Researcher: The target is a YHS domain protein from Legionellaceae: MRNLRSGCIFLVSFFSLIFNLHAAKAFETQALGANGYDLVAYQTDDKAVPGSSDFFSFNNGVTYLFATQSHKDLFDKNPMKYLPAYGGYCAMAMTLGKKHPTDPQAFLVVDGKLYLNKAKVRDKWLQDIPGHIKKADAIWEKIKDTDPAKL

The starting minibinder is: MSEEERREEQERLDAEAEELAEEQQRLQEEERRLLAAMAASSGADEAELDARAESLHEKQVDFMKRLIRYQLRARANNA

Here is the predicted structure of the unmutated complex.
Amino acid sequence: MRNLRSGCIFLVSFFSLIFNLHAAKAFETQALGANGYDLVAYQTDDKAVPGSSDFFSFNNGVTYLFATQSHKDLFDKNPMKYLPAYGGYCAMAMTLGKKHPTDPQAFLVVDGKLYLNKAKVRDKWLQDIPGHIKKADAIWEKIKDTDPAKL
Amino acid sequence: MSEEERREEQERLDAEAEELAEEQQRLQEEERRLLAAMAASSGADEAELDARAESLHEKQVDFMKRLIRYQLRARANNA
């Protein structure tokens, strides 16, 4: 047992962050990374694959879902390999200094890094991938800790 | 989906959220009591406490799966 008690501590920390007032609102706003899509499948299968509630992990306060136990294990072993650029915000919007949500289907893996976009800006992103990455990378370093509402 | 279907699903989601909140409170109380028992233990009841911790962990994992399913349903209803 020490590991069983550590497991309880892990889930206790999660519960301690949740307030019970207005339960529907609190639970609805709990973050699901990539809209519940499997981050590993983007790298291994080059596909947007919905995750399952049966296979989940927490990383920095975000819940991630996986389609298989194997994908969950791969993520847990090396999360940085599978986490998207720009905290999972829209890559094209990042070139404009904005933190916008994404469409899980509007993705591209470039040199082992996942980039997510809104569906309607995907074609513009594809017009100059290296240029957009360079610009978004520079802006991300300036605003990565900034609240989206202040941008 | 029709507006009435979305409204009916929202009512079911709201009811599920209330059930989740109640279950969360029950699990938090069970955890507080277990932690208190562990702190007061001289070690003679370590096997009993470990069994209770394992049982509580299984309930916490099941709660998390139920919460995630709720979140997926809620996102789909707002799409």
């Amino acid at each position: 047992m020490r590991n069983l008690r550590s497991g309880c501590i892990f889930l206790v920390s999660f519960f301690s962050l949740i307030f019970n007032l207005h339960a529907a609102k609190a639970f609805e706003t709990q973050a699901l990374g990539a809209n519940g899509y499997d981050l590993v499948a983007y790298q291994t299968d080059d596909k947007a694959v919905p995750g399952s509630s049966d296979f989940f992990s927490f990383n920095n306060g975000v819940t991630y879902l996986f389609a298989t136990q194997s994908h969950k294990d791969l993520f847990d072993k090396n999360p940085m390999k599978y986490l998207p650029a720009y905290g999972g915000y829209c890559a094209m919007a990042m070139t404009l200094g904005k933190k916008h949500p994404t469409d899980p289907q509007a993705f591209l893996v470039v040199d082992g890094k996942l980039y997510l976009n809104k569906a309607k800006v995907r074609d513009k992103w594809l017009q100059d991938i290296p240029g957009h990455i360079k610009k978004a990378d520079a802006i991300w370093e300036k605003i990565k800790d900034t609240d989206p509402a202040k941008l | 989906m029709s507006e009435e279907e979305r409204r009916e699903e929202q009512e079911r989601l709201d009811a599920e959220a209330e059930e989740l909140a109640e279950e969360q409170q029950r699990l938090q109380e069970e955890e507080r009591r277990l932690l208190a028992a562990m702190a007061a233990s001289s070690g003679a009841d370590e096997a009993e406490l470990d069994a209770r911790a394992e049982s509580l962990h299984e309930k916490q994992v099941d709660f998390m799966k139920r919460l995630i399913r709720y979140q997926l349903r809620a996102r789909a209803n707002n799409a």

Modeller: All structures and binding outcomes here are computed, not measured.

Researcher: The first candidate has Leu20→Gln, Lys65→Asp, Gln71→Gly and Ala74→Glu. Binder Leu20 and Gln71 contact target Phe27, Lys65 meets target Asp54 and Phe56, and Ala74 meets target Glu28. Is binding lost?

Modeller: No, it's predicted to be preserved, and the starting design remains the running best. The pose shifts: Gln20 and Asp65 lack steady partners and Gly71 only grazes the target, but Glu74 rests on target Gln30 and hydrogen-bonds to the Ala31 backbone. New contacts may offset those lost.

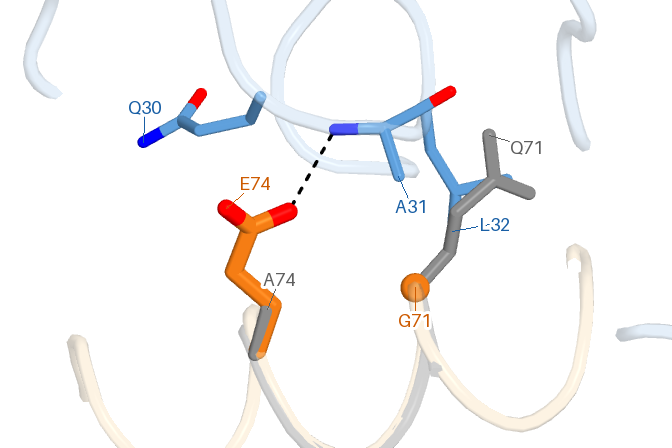
Ala74→Glu and Gln71→Gly near target Gln30, Ala31 and Leu32, with old side chains gray, new ones orange and target residues blue. Here and below, any dashes link polar atoms that lie close in one sampled model; the discussion ignores those that don't recur across predictions.

Researcher: Binder Gln60, in the second helix, lies against target Leu11 and Phe15. Does Gln60→Met gain or lose affinity compared with the running best?

Modeller: Neither; predicted affinity is conserved, and the mutation isn't kept. Met60 retains only the Phe15 contact, so a flexible side chain of similar length may suffice.

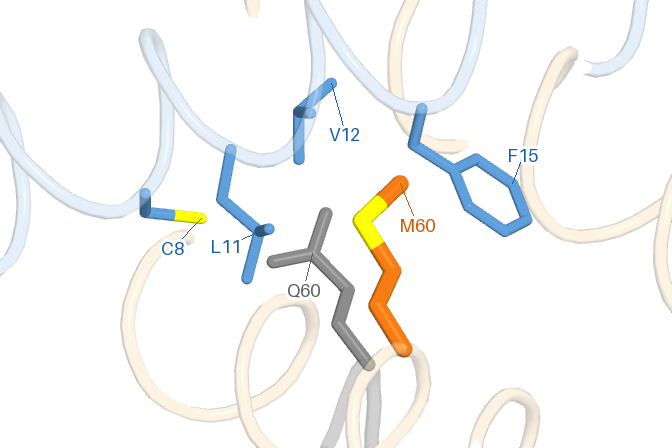
Gln60→Met beside target Cys8, Leu11, Val12 and Phe15.

Researcher: What's the verdict on Leu20→Phe, Leu27→Asp, Phe63→Leu and Leu72→Val? Binder Leu20 touches target Phe27, Leu27 and Phe63 share target Phe15, and Leu72 meets target Leu32 and Leu65.

Modeller: Unfavourable, with far weaker predicted binding and no reliable placement of the binder. A charge beside Phe15 and smaller side chains at 63 and 72 could all spoil hydrophobic packing, but their effects can't be separated.

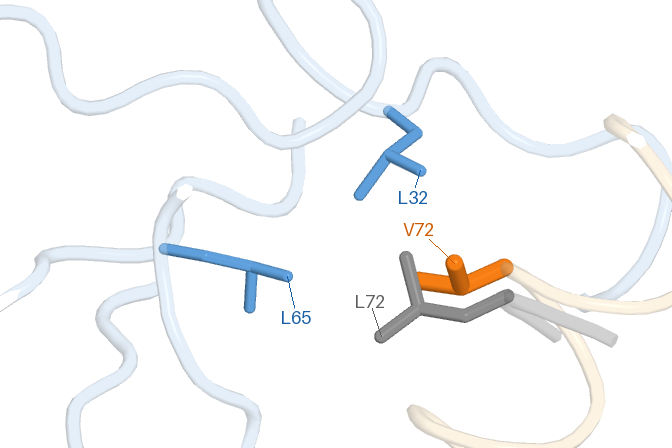
Leu72→Val beside target Leu32 and Leu65.

Researcher: Binder Glu31, in the first helix, rests on target Val12. Is binding lost with Glu31→Asn?

Modeller: No, it's expected to hold, leaving the running best unchanged. The shorter Asn31 just brushes target Cys8 and Val12, suggesting that the glutamate's packing adds little.

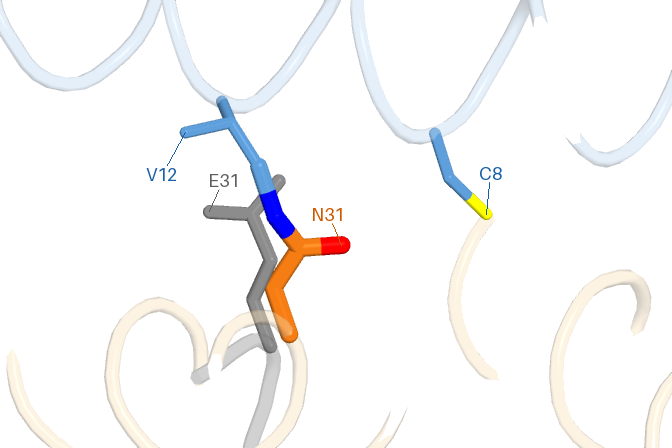
Glu31→Asn near target Cys8 and Val12.

Researcher: Binder Ala17 touches target Ala24, Gln60 and Phe63 share target Phe15, and Arg75 meets target Leu32. Explain whether Ala17→Asp, Gln60→Glu, Phe63→Leu and Arg75→His together gain or lose affinity.

Modeller: They lose predicted affinity. In a shifted pose, Asp17 hydrogen-bonds to the target's Ala24 backbone and Glu60 stays on Phe15, but Leu63 and His75 have no stable partners. Reduced packing may outweigh the new bond.

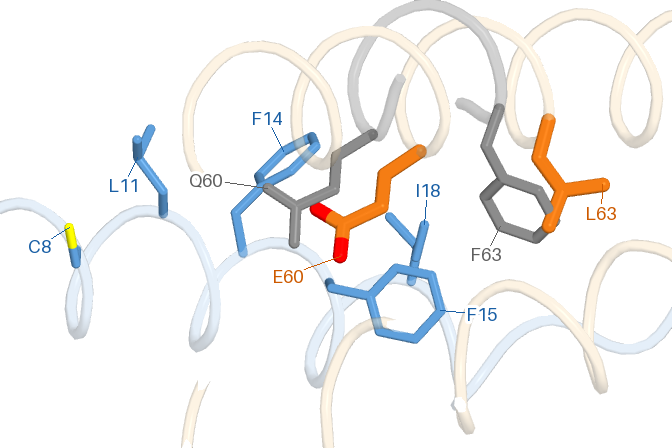
Gln60→Glu and Phe63→Leu near target Leu11, Phe14, Phe15 and Ile18.

Researcher: What's the verdict on Asp14→Glu, Gln28→Ile, Glu46→Asp and Asp50→Gln? Binder Asp14 and Glu46 graze the target, Gln28 packs against target Phe15 and bonds to its backbone, and Asp50 forms a salt bridge with target Arg5.

Modeller: Neutral. Predicted binding is about the same, and nothing carries forward. Ile28 still lies against Phe15 without the hydrogen bond, the salt bridge goes, and binder Tyr70 gains a bond to target Glu28. Neither lost polar contact seems essential.

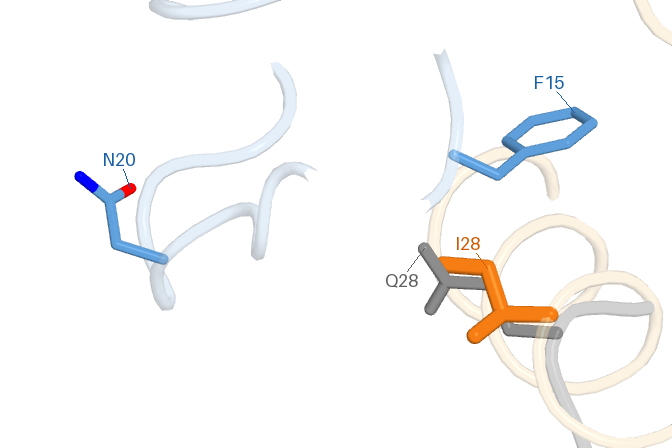
Gln28→Ile beside target Phe15 and Asn20.

Researcher: Binder Met38 touches target Arg5, Glu46 and Arg69 make only glancing contact, and Ile68 nestles among target Ser53, Phe56, Thr63 and Leu65. Is binding lost with Met38→Glu, Glu46→Lys, Ile68→Val and Arg69→Gly?

Modeller: Yes, predicted binding declines sharply, with no dependable pose. Valine may underfill the space at 68 and glycine may loosen the helix, though neither is tested alone.

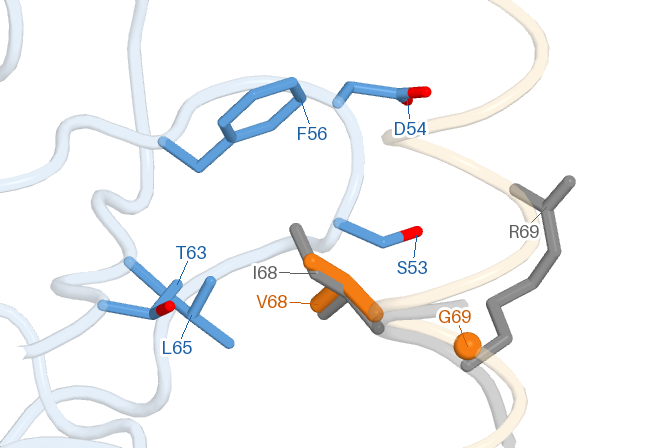
Ile68→Val and Arg69→Gly near target Ser53, Asp54, Phe56, Thr63 and Leu65.

Researcher: Does affinity rise or fall with Gln24→Leu, Leu27→Ile, Phe63→Leu and Leu72→Lys? Binder Gln24 meets target Ile18, Leu27 and Phe63 contact target Phe15, and Leu72 touches target Leu32 and Leu65.

Modeller: Computed affinity falls steeply, and the binder's position is uncertain. Placing a charged lysine against the target's leucines is one plausible cost, and reshaping the packing around Phe15 is another.

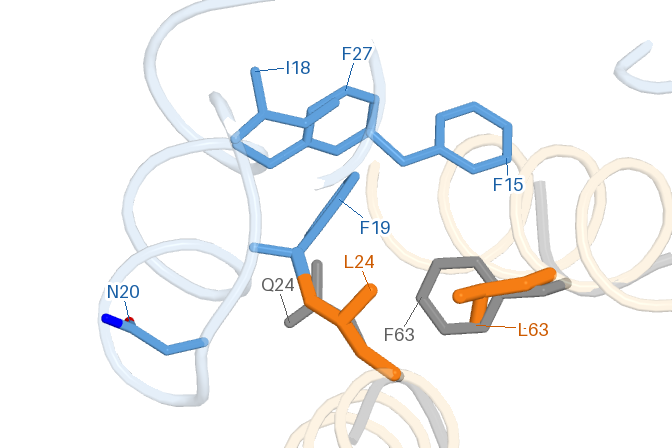
Gln24→Leu and Phe63→Leu near target Phe15, Ile18 and Phe27.

Researcher: Binder Gln10 only skims target Glu28. What's the verdict on Gln10→Asn?

Modeller: Neutral. Modelled binding is essentially unchanged, so the running best stands. Asn10 makes no lasting contact, as fits a position at the edge of the interface.

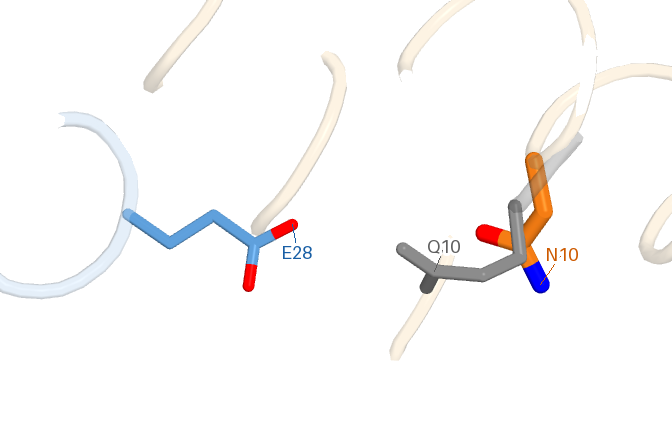
Gln10→Asn near target Glu28.

Researcher: Is binding lost with Leu27→Gly, Asp50→His, Lys65→Pro and Ala74→Leu? The old binder residues contact target Phe15, Arg5, Asp54 with Phe56, and Glu28, respectively.

Modeller: Yes, it's predicted to decline greatly, and no trustworthy pose emerges. Glycine and proline both tend to destabilise helices, and here each helix receives one, so the fold itself may suffer.

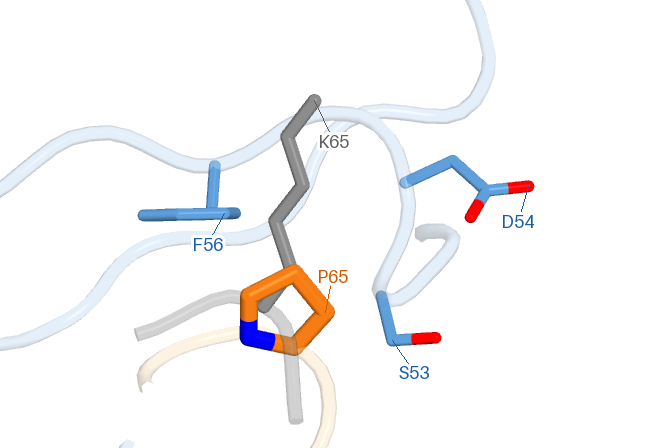
Lys65→Pro beside target Ser53, Asp54 and Phe56.

Researcher: Binder Tyr70 leans on target Phe27 and hydrogen-bonds to the Ala24 backbone. Explain whether Tyr70→Phe gains or loses affinity.

Modeller: Neither; computed affinity is conserved, and tyrosine stays. Phe70 gives up the bond but packs against target Phe27 and Glu28, so the ring probably matters more than the hydroxyl.

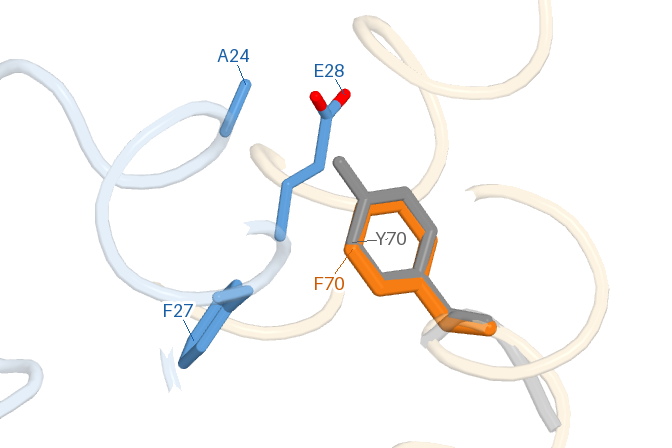
Tyr70→Phe beside target Ala24, Phe27 and Glu28.

Researcher: What's the verdict on Glu31→Gln, His57→Ser, Gln71→Ile and Arg75→Tyr? Binder Glu31 touches target Val12, His57 grazes target Gly7 and Leu11, Gln71 bonds to the target's Phe27 backbone, and Arg75 rests on target Leu32.

Modeller: Favourable: predicted binding improves, and this candidate becomes the running best with all four mutations. The pose shifts, and Ile71 packs against target Phe27, Ala31 and Leu32. Tyr75 lies along the target stretch from Glu28 to Asn35, hydrogen-bonding to the backbones of Glu28, Ala31 and Leu32. Gln31 brushes target Phe15, and Ser57 has no steady partner. An aliphatic side chain and a hydroxyl-bearing ring plausibly suit this mix of greasy surface and exposed backbone, but no single mutation can take the credit.

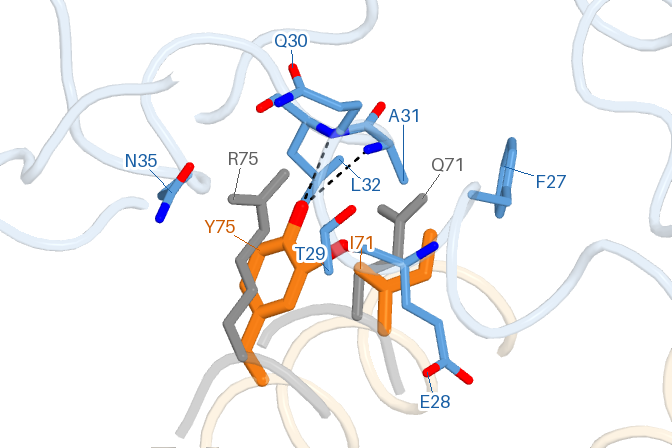
Arg75→Tyr and Gln71→Ile near target Phe27, Glu28, Ala31, Leu32 and Asn35.

Researcher: In this running best, binder Ala74 hardly reaches target Glu28. Is binding lost with Ala74→Arg?

Modeller: No, the prediction is a large gain, making this the new running best. Arg74 lies against target Glu28 and hydrogen-bonds to the backbones of Phe27, Glu28 and Gln30. Its long reach and multiple donors probably suit the carbonyls at the end of that target helix. As the pose adjusts, binder Leu20 and Leu67 regain target Phe27, while Ile71 and Tyr75 give up some contacts.

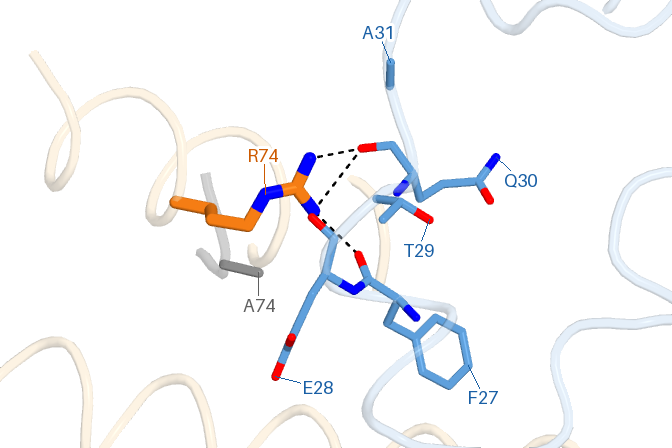
Ala74→Arg beside target Phe27, Glu28 and Gln30.

Researcher: Binder Leu35 makes only light contact with target Val12. Does Leu35→Lys gain or lose affinity against the running best?

Modeller: It loses predicted affinity. Lys35 merely grazes target Leu11, so its own contacts explain little. The pose moves and binder Leu20 and Leu67 leave target Phe27, which may be the cost.

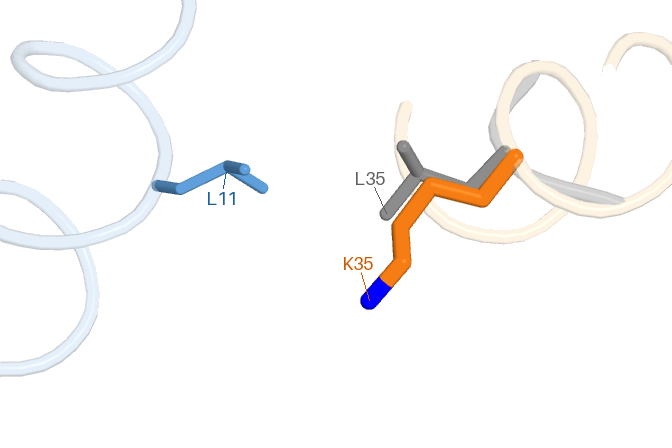
Leu35→Lys near target Leu11.

Researcher: Binder Gln31 now sits against target Phe15. What's the verdict on the reversal, Gln31→Glu?

Modeller: Unfavourable, with weaker predicted binding. Glu31 leaves Phe15 and only skims target Val12, while the pose shifts and binder Met64 loses target Phe14. In this design, a neutral amide seems to suit the hydrophobic surface better than a carboxylate.

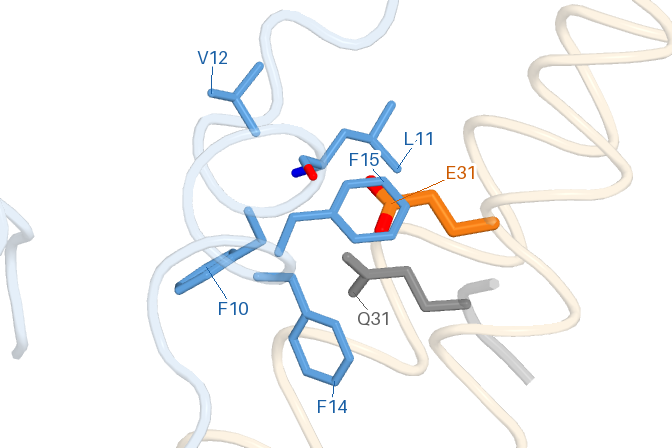
Gln31→Glu near target Leu11, Val12, Phe14 and Phe15.

Researcher: Is binding lost with Glu46→Asp, Gln60→Val, Lys65→Leu and Arg74→Lys? Binder Glu46 grazes target Asn3, Gln60 touches target Phe14, Lys65 bridges to target Asp54 and leans on Phe56, and Arg74 bonds to the target backbone around Glu28.

Modeller: Yes, modelled binding declines severely, leaving no credible pose. Lysine keeps arginine's charge but not its spread of donors, and leucine cannot form a salt bridge. Either could contribute, as could valine's poor fit to helices.

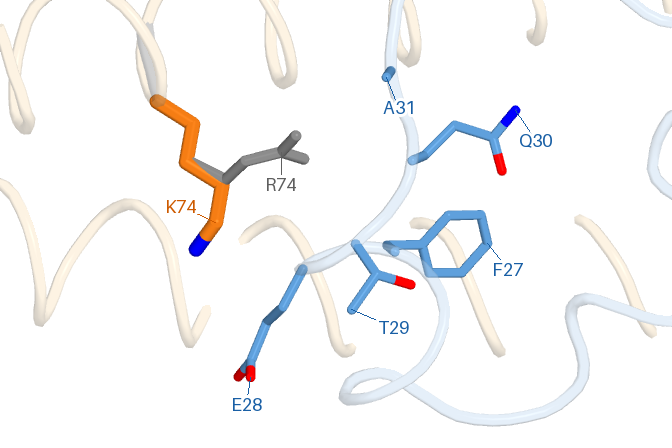
Arg74→Lys overlaid on the earlier pose, near target Phe27, Glu28 and Gln30.

Researcher: Binder Glu46 and Lys65 have those same partners, Phe63 now meets target Phe27, and Tyr75 contacts target Leu32 and Asn35. Explain whether Glu46→Ile, Phe63→Tyr, Lys65→Leu and Tyr75→Arg gain or lose affinity.

Modeller: They're predicted to lose a great deal. In an altered pose, Ile46 grazes target Arg5, Tyr63 moves to target Phe15, and Leu65 keeps target Phe56 without the salt bridge. Arg75 bonds to the target's Asn35 backbone but leaves Leu32, and binder Ile68 loses target Ser53 and Phe56. The second helix appears less well seated, though the cause isn't isolated.

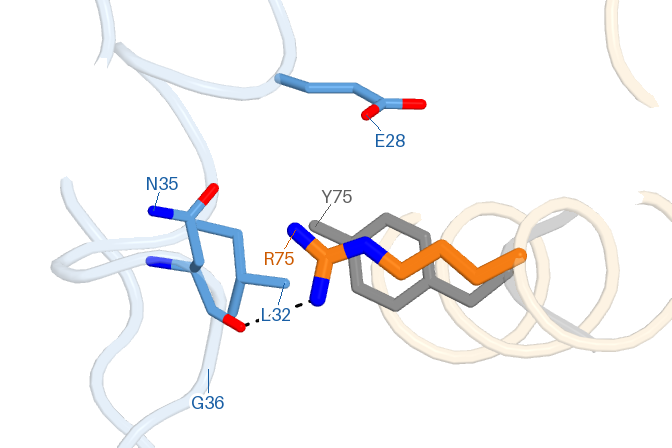
Tyr75→Arg near target Glu28, Leu32, Asn35 and Gly36.

Researcher: What's the verdict on Glu18→Met, Leu49→Phe, Lys65→Ile and Arg69→Ser? Binder Glu18 and Arg69 brush target Ala24 and Ser53 respectively, Leu49 has no steady partner, and Lys65 pairs with target Asp54.

Modeller: Unfavourable, with far weaker expected binding and no reliable pose. Losing the salt bridge may contribute, but the starting design tolerates aspartate at 65 alongside other mutations, so the contacts don't settle it.

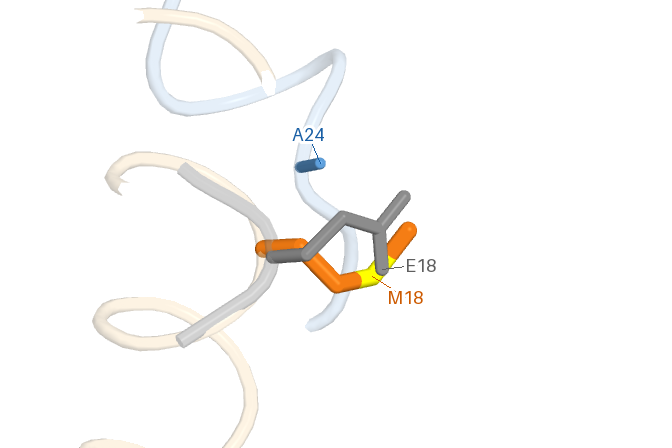
Glu18→Met overlaid on the earlier pose, near target Ala24.

Researcher: Which design is best overall?

Modeller: The one carrying Glu31→Gln, His57→Ser, Gln71→Ile, Ala74→Arg and Arg75→Tyr, which is predicted to bind far better than the start: MSEEERREEQERLDAEAEELAEEQQRLQEEQRRLLAAMAASSGADEAELDARAESLSEKQVDFMKRLIRYILRRYANNA

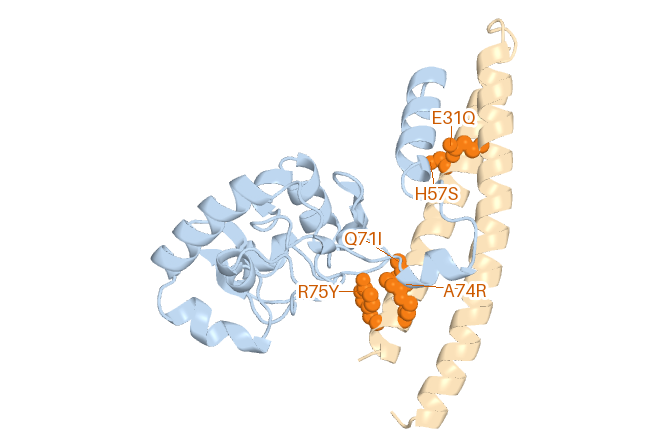
The whole final complex, with the target pale blue, the binder pale orange and side chains that differ from the start as orange spheres.

Researcher: What does this target want from a binder?

Modeller: The predictions favour a broad hydrophobic face with hydrogen-bond donors aimed at the target backbone from Phe27 to Leu32. The clearest preference is arginine at binder position 74. Neutral glutamine over glutamate at 31, beside target Phe15, also has support from a single mutation. Aliphatic Ile71 and aromatic Tyr75 against target Leu32 are favoured as part of a group.

The modelled core places binder Leu27 on target Phe15, and Leu20, Phe63, Leu67 and Tyr70 around target Phe27. Binder Met64, Ile68 and Leu72 cover the target strands bearing Phe56, Phe58 and Leu65, with Lys65 pairing with target Asp54 alongside. The starting design tolerates asparagine at 10, methionine at 60 and phenylalanine at 70.

The predictions argue against lysine at binder position 35. They also disfavour shrinking or charging positions 27, 63, 68 and 72, putting a hydrophobic residue at 65, and introducing glycine or proline mid-helix, although those warnings all rest on combined mutations.